# Antibody Fv mutations against a Heliomicrobium DsrE/DsrF-like family protein

Target sequence: MKIIYHVGDMQGWPKVFNSLGGFFQVAPQSFDLLILANGPGVQGLVKTDNPQGDFSPYERLPELVEKGAKILACENALRRNNIDVKDLPAFVSTVSSSIVELAEKQAAGYSYIRA

Starting Fv, numbered sequentially along each chain: VH: EVKLHQSGAELVNPGASVKISCKAPGYTSIENFIEWVKQRPGHGLEWIGEINPNSGRTNYNEKFKDKATFTADTSSNTAYMQLSSLTSDDSAVYYCAKRQSRYWGQGTTVTVSS VL: DIELTQSPSSMYASLGERVTITCKASQDVKLFLNWFQQKPGKSPKTLIYHARYLFDGVPSRFSGSGSGQDYSLIISSLEFEDMGIYYCLQESSSTSTFGGGTKLELK

Folding the sequences together gives this model.
Amino acid sequence: MKIIYHVGDMQGWPKVFNSLGGFFQVAPQSFDLLILANGPGVQGLVKTDNPQGDFSPYERLPELVEKGAKILACENALRRNNIDVKDLPAFVSTVSSSIVELAEKQAAGYSYIRA
Amino acid sequence: EVKLHQSGAELVNPGASVKISCKAPGYTSIENFIEWVKQRPGHGLEWIGEINPNSGRTNYNEKFKDKATFTADTSSNTAYMQLSSLTSDDSAVYYCAKRQSRYWGQGTTVTVSS
Amino acid sequence: DIELTQSPSSMYASLGERVTITCKASQDVKLFLNWFQQKPGKSPKTLIYHARYLFDGVPSRFSGSGSGQDYSLIISSLEFEDMGIYYCLQESSSTSTFGGGTKLELK
């Protein structure tokens, strides 16, 4: 089972944790789960102020990684959001173009889910 | 190489205040927290707290919330820690660090005279 | 606050030995655990960040492992320059905490 989960904004992060919580309980023994952040969604990959105080994806990203997810960040989105690649968690990788990555993965049999 | 540069050693009187500076390159990242760490002679490291210079958000170790105050000046890329009401227990080397303590300053020795 | 307990507090080891230093957290720190080395009179130096990732320029004989509450720093074959004090730090919450340190001395 191959999934690429796309997070394009900060409002998508609560949905990622909710839906993947259920997925990990019923997932097959072997799966390939990618989580790709682009646009403003990359802000969830770094420690930031959150005056709303409700949800912090940053502090929970290790939960996803420890369960086998791979987290990817679009380099163009990082630059547009003033995020240095060196400030990402060590377990986050980058891709140069989110559009190319999404297209290639879908062509390789990944199911696309927009958060 | 990214390095943090701290102000020089301080010899101060009990009850006074001291302000330590930490000049760090690149306050442009939203993850750009500057952390402060205390080390008394012969003791381990203690985390005092942190400031995000871009937003002004601070997080303090409860032990130090009445002792330390953080400020920052983004125009000079400099963070500051003020220590107030100094006692001999405040005599220590103080470090600043950046990006989750991955890069460290050279340390600033504060000696509180008795 | 999250407490970190390092073990041992001090140890002696011979060149070429495998050394293991542990850090136990009072609660789950979710991989947000870093390791530092400090030599006398020097600033701490980052070795491992986020449990198991080597900081740039750190020799490959250093590695980190663990999850949840239990973490380890491993030196696969001790070298003379590895003498010093080792600290863990958790950064899983808005406040961070250092472990008490482990002094590593040549036998």

All structures and binding changes here are computational predictions, not measurements.

## CDR-H3 and the light-chain loops

The first candidate combined heavy-chain R99W (CDR-H3) with light-chain S94P (CDR-L3), and predicted binding was reduced relative to its parent, the starting design. R99 had made no lasting contact, and S94 had only grazed target K47. The candidate could not be placed reliably on the target, leaving the cause unclear.

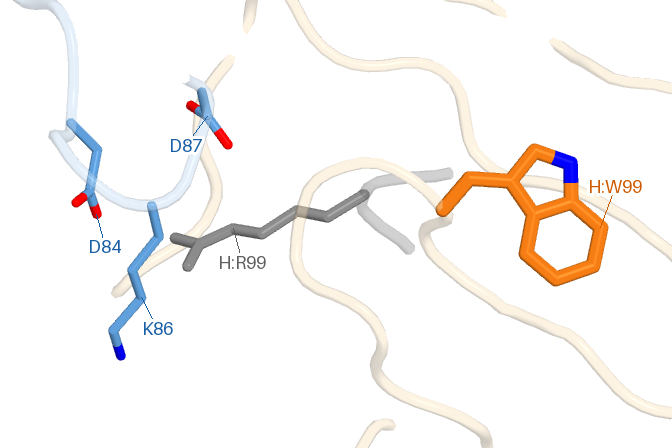
Heavy-chain R99W near target D84, K86 and D87, with the old side chain gray, the new one orange and target residues blue. The close-ups each come from a single predicted structure, whose polar contacts are dashed; the text follows the consensus of the predictions, so the two can differ.

Light-chain L31G (CDR-L1) sharply lowered predicted affinity. The leucine had rested on P62 and E66 in a target helix. With glycine no dependable complex emerged, suggesting that this nonpolar side chain helped seat the light chain.

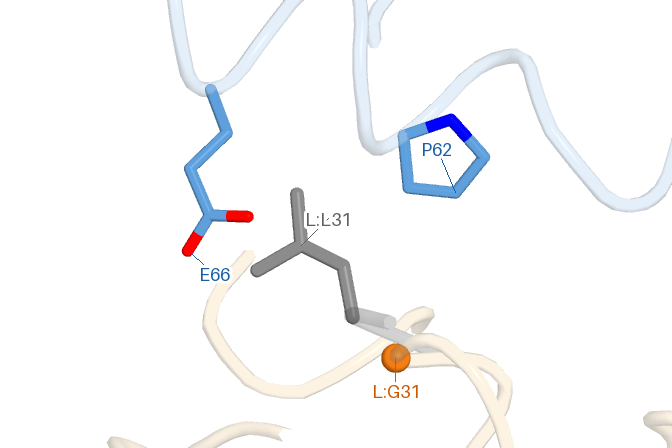
Light-chain L31G beside target P62 and E66.

Heavy-chain R57D (CDR-H2) with light-chain Y53S (CDR-L2) scored below the parent. R57 had lain against target D49, and Y53 against target A90 and F91. The new binding mode was uncertain. An acid facing D49 or the loss of the aromatic ring could have been responsible.

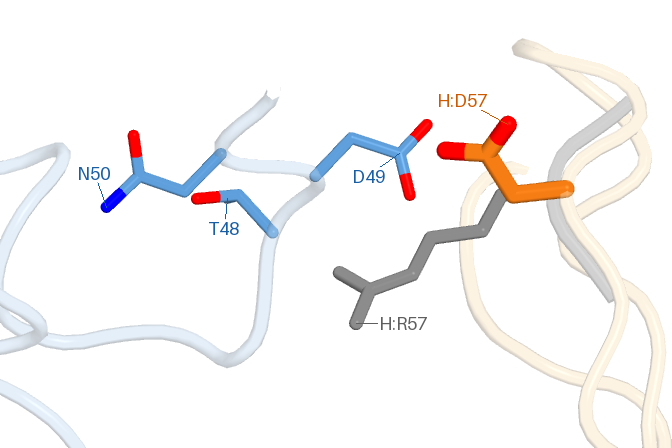
Heavy-chain R57D, overlaid on the parent's pose, near target T48, D49 and N50.

Heavy-chain R99Y with light-chain S93G (CDR-L3) improved predicted binding. Where arginine had found no stable partner, Y99 hydrogen-bonded to target D84 and packed against D84, K86 and D87. Light-chain position 93 only brushed target K47 before and after. Heavy-chain V2 also reached target K86 and light-chain R52 formed a salt bridge with target E66, while heavy-chain I30 left target V46 and I83. The tyrosine, offering both a flat ring and a hydroxyl, was the likelier contributor, although it was not tested alone. This candidate became the parent.

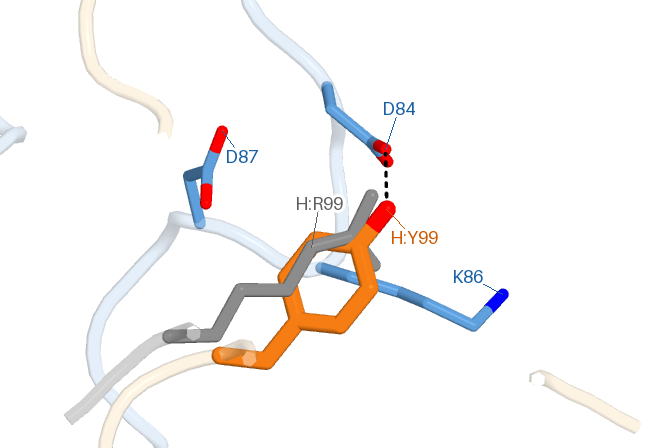
Heavy-chain R99Y with target D84, K86 and D87.

## CDR-H2 and the CDR1 and CDR-L2 contacts

With heavy-chain N52R (CDR-H2) and light-chain K30D (CDR-L1), predicted affinity fell steeply. N52 had hydrogen-bonded to and packed against target D49, and K30 had leaned on target P62. No convincing arrangement was found for the candidate. Arginine may have been too long for the asparagine's place, or aspartate may have been repelled by the target's acidic helix.

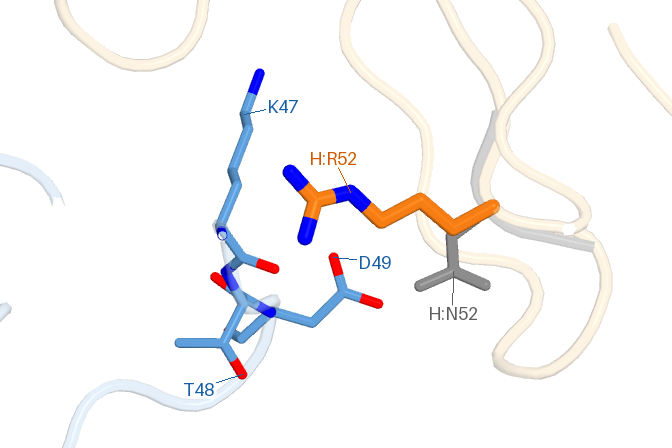
Heavy-chain N52R, overlaid on the parent's pose, near target K47, T48 and D49.

Heavy-chain R57K with light-chain L31N was much less likely to bind, by the model. R57 had packed on target D49 and hydrogen-bonded to its backbone, while L31 had covered target P62 and E66. The complex again could not be modelled with confidence. Since L31G alone had been similarly costly, losing the leucine was a plausible cause.

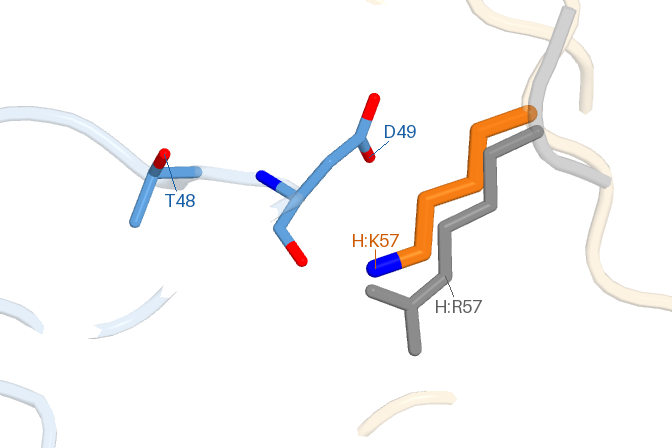
Heavy-chain R57K, overlaid on the parent's pose, near target T48 and D49.

Heavy-chain S55T (CDR-H2) left predicted binding essentially unchanged. Both hydroxyls hydrogen-bonded to target D49, and the extra methyl group apparently added little. The parent was retained.

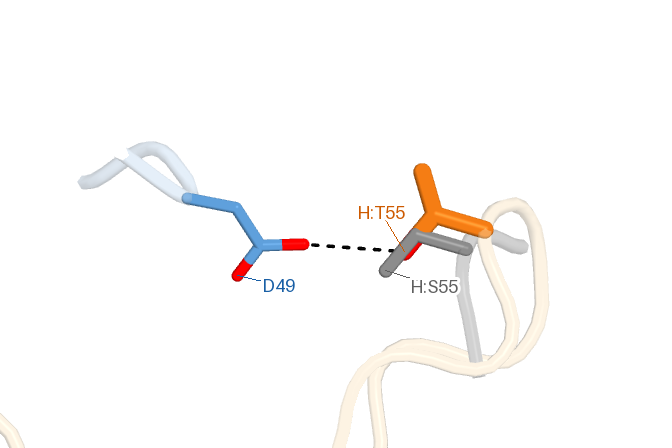
Heavy-chain S55T beside target D49.

Heavy-chain I30L (CDR-H1) with light-chain Y53D greatly reduced predicted binding. I30 had packed against target N82 and shared a backbone hydrogen bond with it, whereas L30 held no lasting contact. Nearby, heavy-chain S29 lost its hydrogen bond to target D87, and heavy-chain E31 its packing on target V46 and T48. D53 still touched target A90, as the tyrosine had, but put a charge against a nonpolar patch. Either that mismatch or a displaced CDR-H1 could explain the drop.

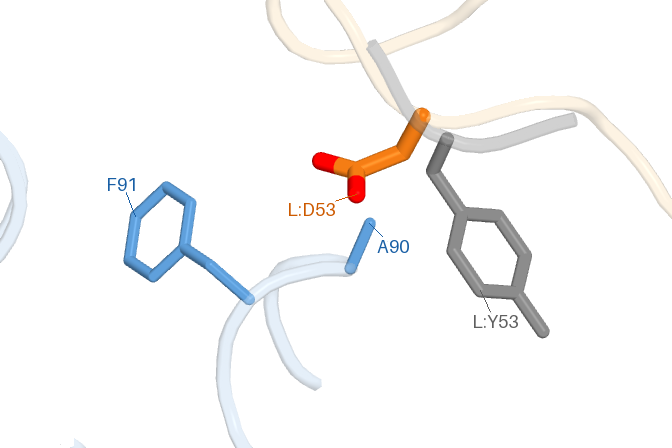
Light-chain Y53D beside target A90 and F91.

## The CDR3 loops

The candidate carrying heavy-chain Y103M (CDR-H3) and light-chain S92G (CDR-L3) scored far below the parent. Y103 had packed against target K86, while S92 had scarcely reached target E59. No reliable structure resulted. An aromatic ring may suit the lysine's hydrocarbon stem better than methionine does, though glycine could also have loosened CDR-L3.

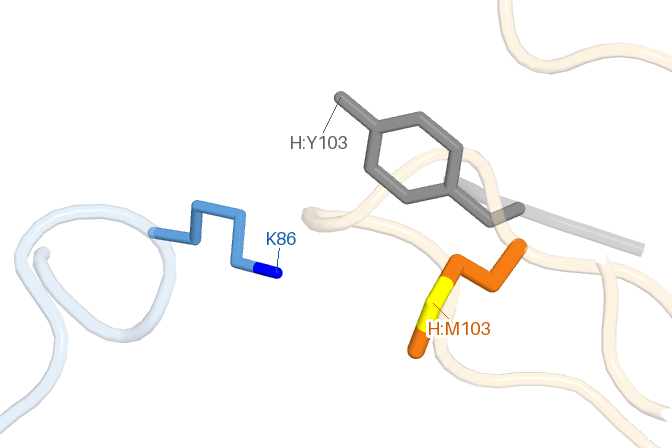
Heavy-chain Y103M beside target K86.

Predicted affinity dropped markedly with heavy-chain R102E and Y103Q, both in CDR-H3. R102 had hydrogen-bonded to the backbone of target K86, and Y103 had packed on the same residue. Neither replacement stayed in contact, and heavy-chain V2, I30 and E31 also lost interactions. Glutamate cannot donate a hydrogen bond to a backbone carbonyl and glutamine has no ring, so both may have contributed.

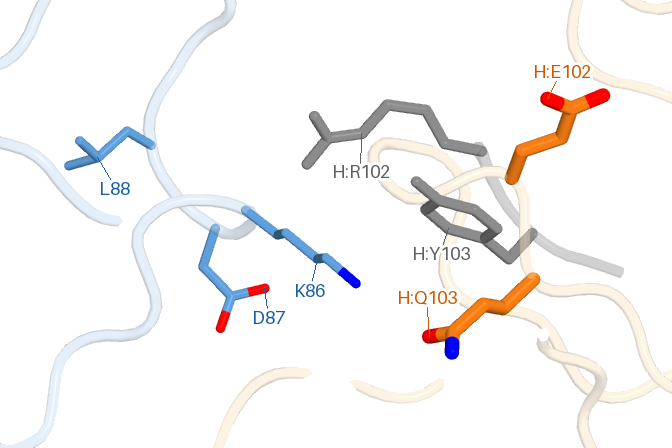
Heavy-chain R102E and Y103Q near target K86, D87 and L88.

## CDR-H1 and CDR-H2 at the target's V46–N50 loop

Heavy-chain E31N (CDR-H1) raised predicted affinity. The glutamate had packed on target V46 and T48 and hydrogen-bonded to T48, but its negative charge lay close to target D49. Asparagine kept the V46 contact and also touched target D87. Relief of charge repulsion probably outweighed the lost T48 contacts, and this candidate became the parent.

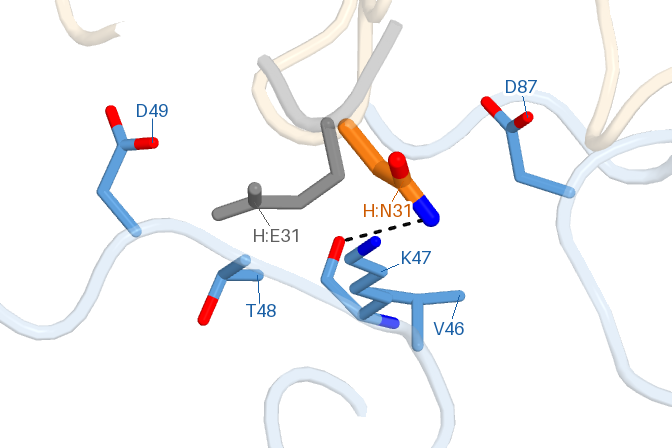
Heavy-chain E31N among target V46, K47, T48, D49 and D87.

Heavy-chain R57T scored about level with the parent and was not carried forward. Arginine had packed on target D49 and P51, and threonine kept only the D49 contact. A long, positive side chain thus seemed dispensable here, pointing further to light-chain L31N as the problem in the earlier R57K pair.

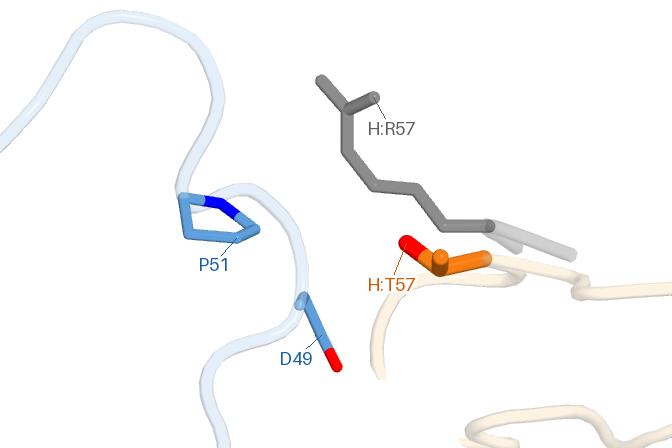
Heavy-chain R57T near target D49 and P51.

Heavy-chain E50W with S55T, both in CDR-H2, was more likely to bind, by the model. W50 gave up the glutamate's salt bridge with target K47 and packed on target D49, while T55 preserved the serine's hydrogen bond to D49. Heavy-chain F33 also gained packing on D49, and heavy-chain R57 formed a salt bridge with it and touched target N50. Light-chain H50 lost contact with target F91. Because S55T alone had been neutral in an earlier parent, E50W probably drove the gain, replacing an acid near D49 with a broad packing surface. Both mutations passed into the new parent.

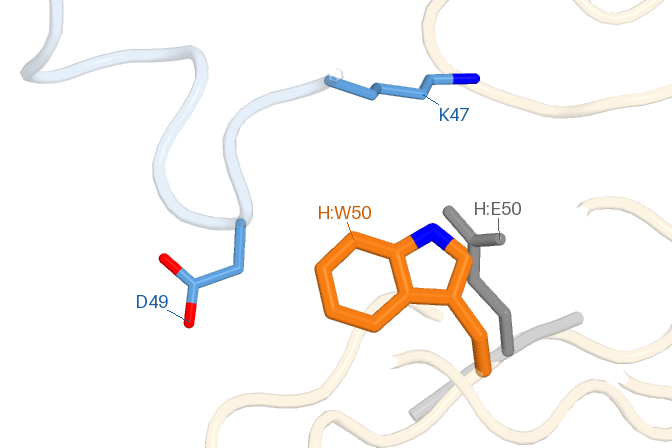
Heavy-chain E50W with target K47 and D49.

Predicted binding was reduced by heavy-chain N52D. Asparagine had hydrogen-bonded to and packed against target D49, but the similarly sized aspartate made no stable contact, probably because the two acids repelled each other. Heavy-chain T55, R57 and Q100 lost contacts with target D49, N50 and Y58, respectively. New ones from heavy-chain F33 to target T48 and light-chain G93 to target K47 evidently did not compensate.

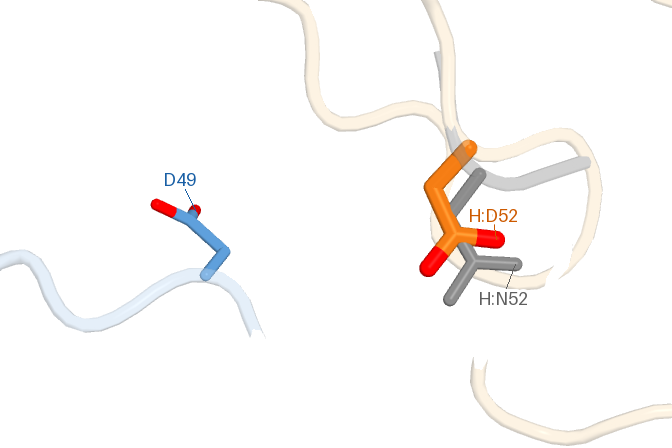
Heavy-chain N52D beside target D49.

Heavy-chain T55N made no appreciable difference to predicted affinity, and T55 was kept. The hydrogen bond to target D49 persisted, and heavy-chain N32 gained one to target D87. Serine, threonine and asparagine all appeared adequate as small donors here.

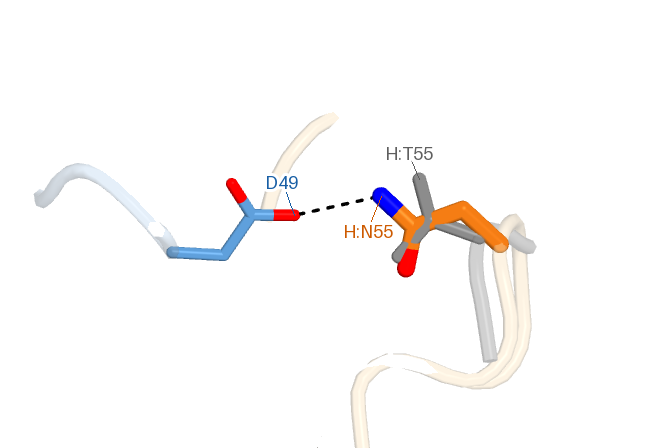
Heavy-chain T55N beside target D49.

## Heavy-chain positions 99 and 100

Heavy-chain Y99P with Q100T, both in CDR-H3, scored below the parent. Proline only grazed target D87, forfeiting the tyrosine's hydrogen bond to target D84 and its packing along D84, K86 and D87. The shorter T100 lost the glutamine's hydrogen bond to target Y58. Contacts from heavy-chain V2, N31 and R57 also disappeared, suggesting that the disturbance spread beyond CDR-H3.

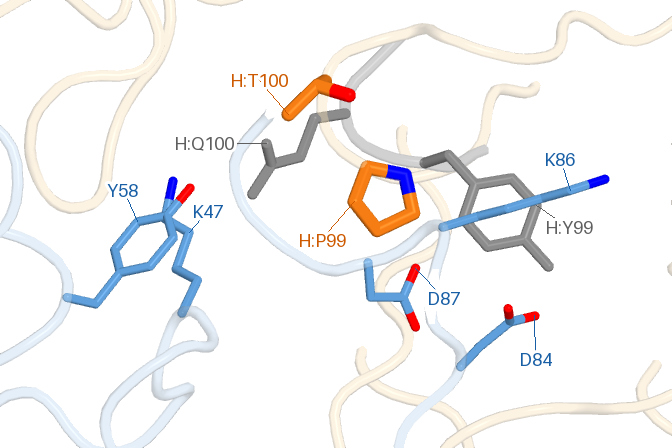
Heavy-chain Y99P and Q100T near target K47, Y58, D84, K86 and D87.

For heavy-chain T28I (CDR-H1) with Q100K, predicted binding was largely unchanged, and neither mutation was adopted. Position 28 stayed at the fringe of target N82. K100 traded the hydrogen bond to target Y58 for packing on target K47 and a salt bridge with target D87, and the backbone of light-chain G93 hydrogen-bonded to K47. The gains and losses seemed to balance.

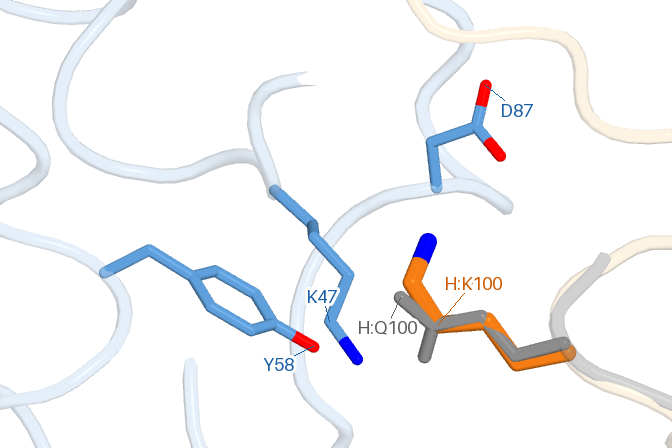
Heavy-chain Q100K among target K47, Y58 and D87.

Predicted affinity fell when heavy-chain Y99P was paired with light-chain G93S, which restored the original serine. Light-chain position 93 remained marginal to target K47. P99 again gave up the tyrosine's contacts for a glancing touch on target D87, and heavy-chain V2 and N31 lost their interactions with target K86 and the K47 backbone. The similar losses in both proline candidates implicated Y99P, though it was never isolated.

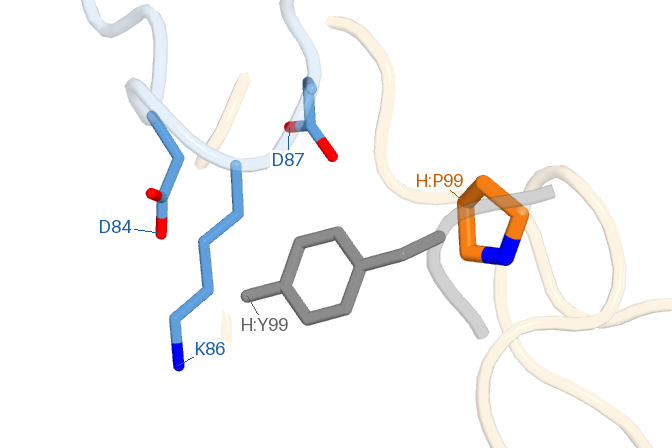
Heavy-chain Y99P near target D84, K86 and D87.

## The complete interface

The best design carried heavy-chain E31N, E50W, S55T and R99Y and light-chain S93G. Its predicted binding was greatly improved over the starting design, and its interface was modelled with confidence.

Final Fv: VH: EVKLHQSGAELVNPGASVKISCKAPGYTSINNFIEWVKQRPGHGLEWIGWINPNTGRTNYNEKFKDKATFTADTSSNTAYMQLSSLTSDDSAVYYCAKYQSRYWGQGTTVTVSS VL: DIELTQSPSSMYASLGERVTITCKASQDVKLFLNWFQQKPGKSPKTLIYHARYLFDGVPSRFSGSGSGQDYSLIISSLEFEDMGIYYCLQESGSTSTFGGGTKLELK

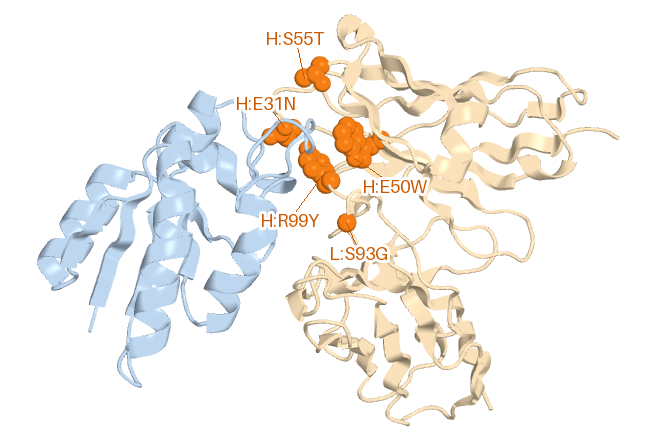
The final complex, with the target pale blue, the binder pale orange and side chains that differ from the start as orange spheres.

Around target D49, the predictions favored neutral hydrogen-bonding residues and aromatic packing: asparagine at heavy-chain 31 and 52, tryptophan at 50 and a small donor at 55. Heavy-chain 57 accepted arginine or threonine. Acids near D49 were disfavored, apparently even one that paired with target K47.

Along target N82–D87, the favored designs had heavy-chain Y99 for packing and hydrogen bonding, R102 and Y103 against K86, and I30 against N82. Heavy-chain 100 accommodated the long polar side chains of glutamine or lysine. Candidates with tryptophan or proline at 99, or without the ring at 103, scored lower, although each carried a second mutation.

On the light chain, the predictions favored keeping L31 against target P62 and E66, basic K30 and R52 beside the acidic helix, and Y53 on target A90 and F91. F32, which packed on target Y58, E59, P62 and F91, was never varied. They argued against small or polar replacements for L31 and, less directly, against acids at light-chain 30 or 53.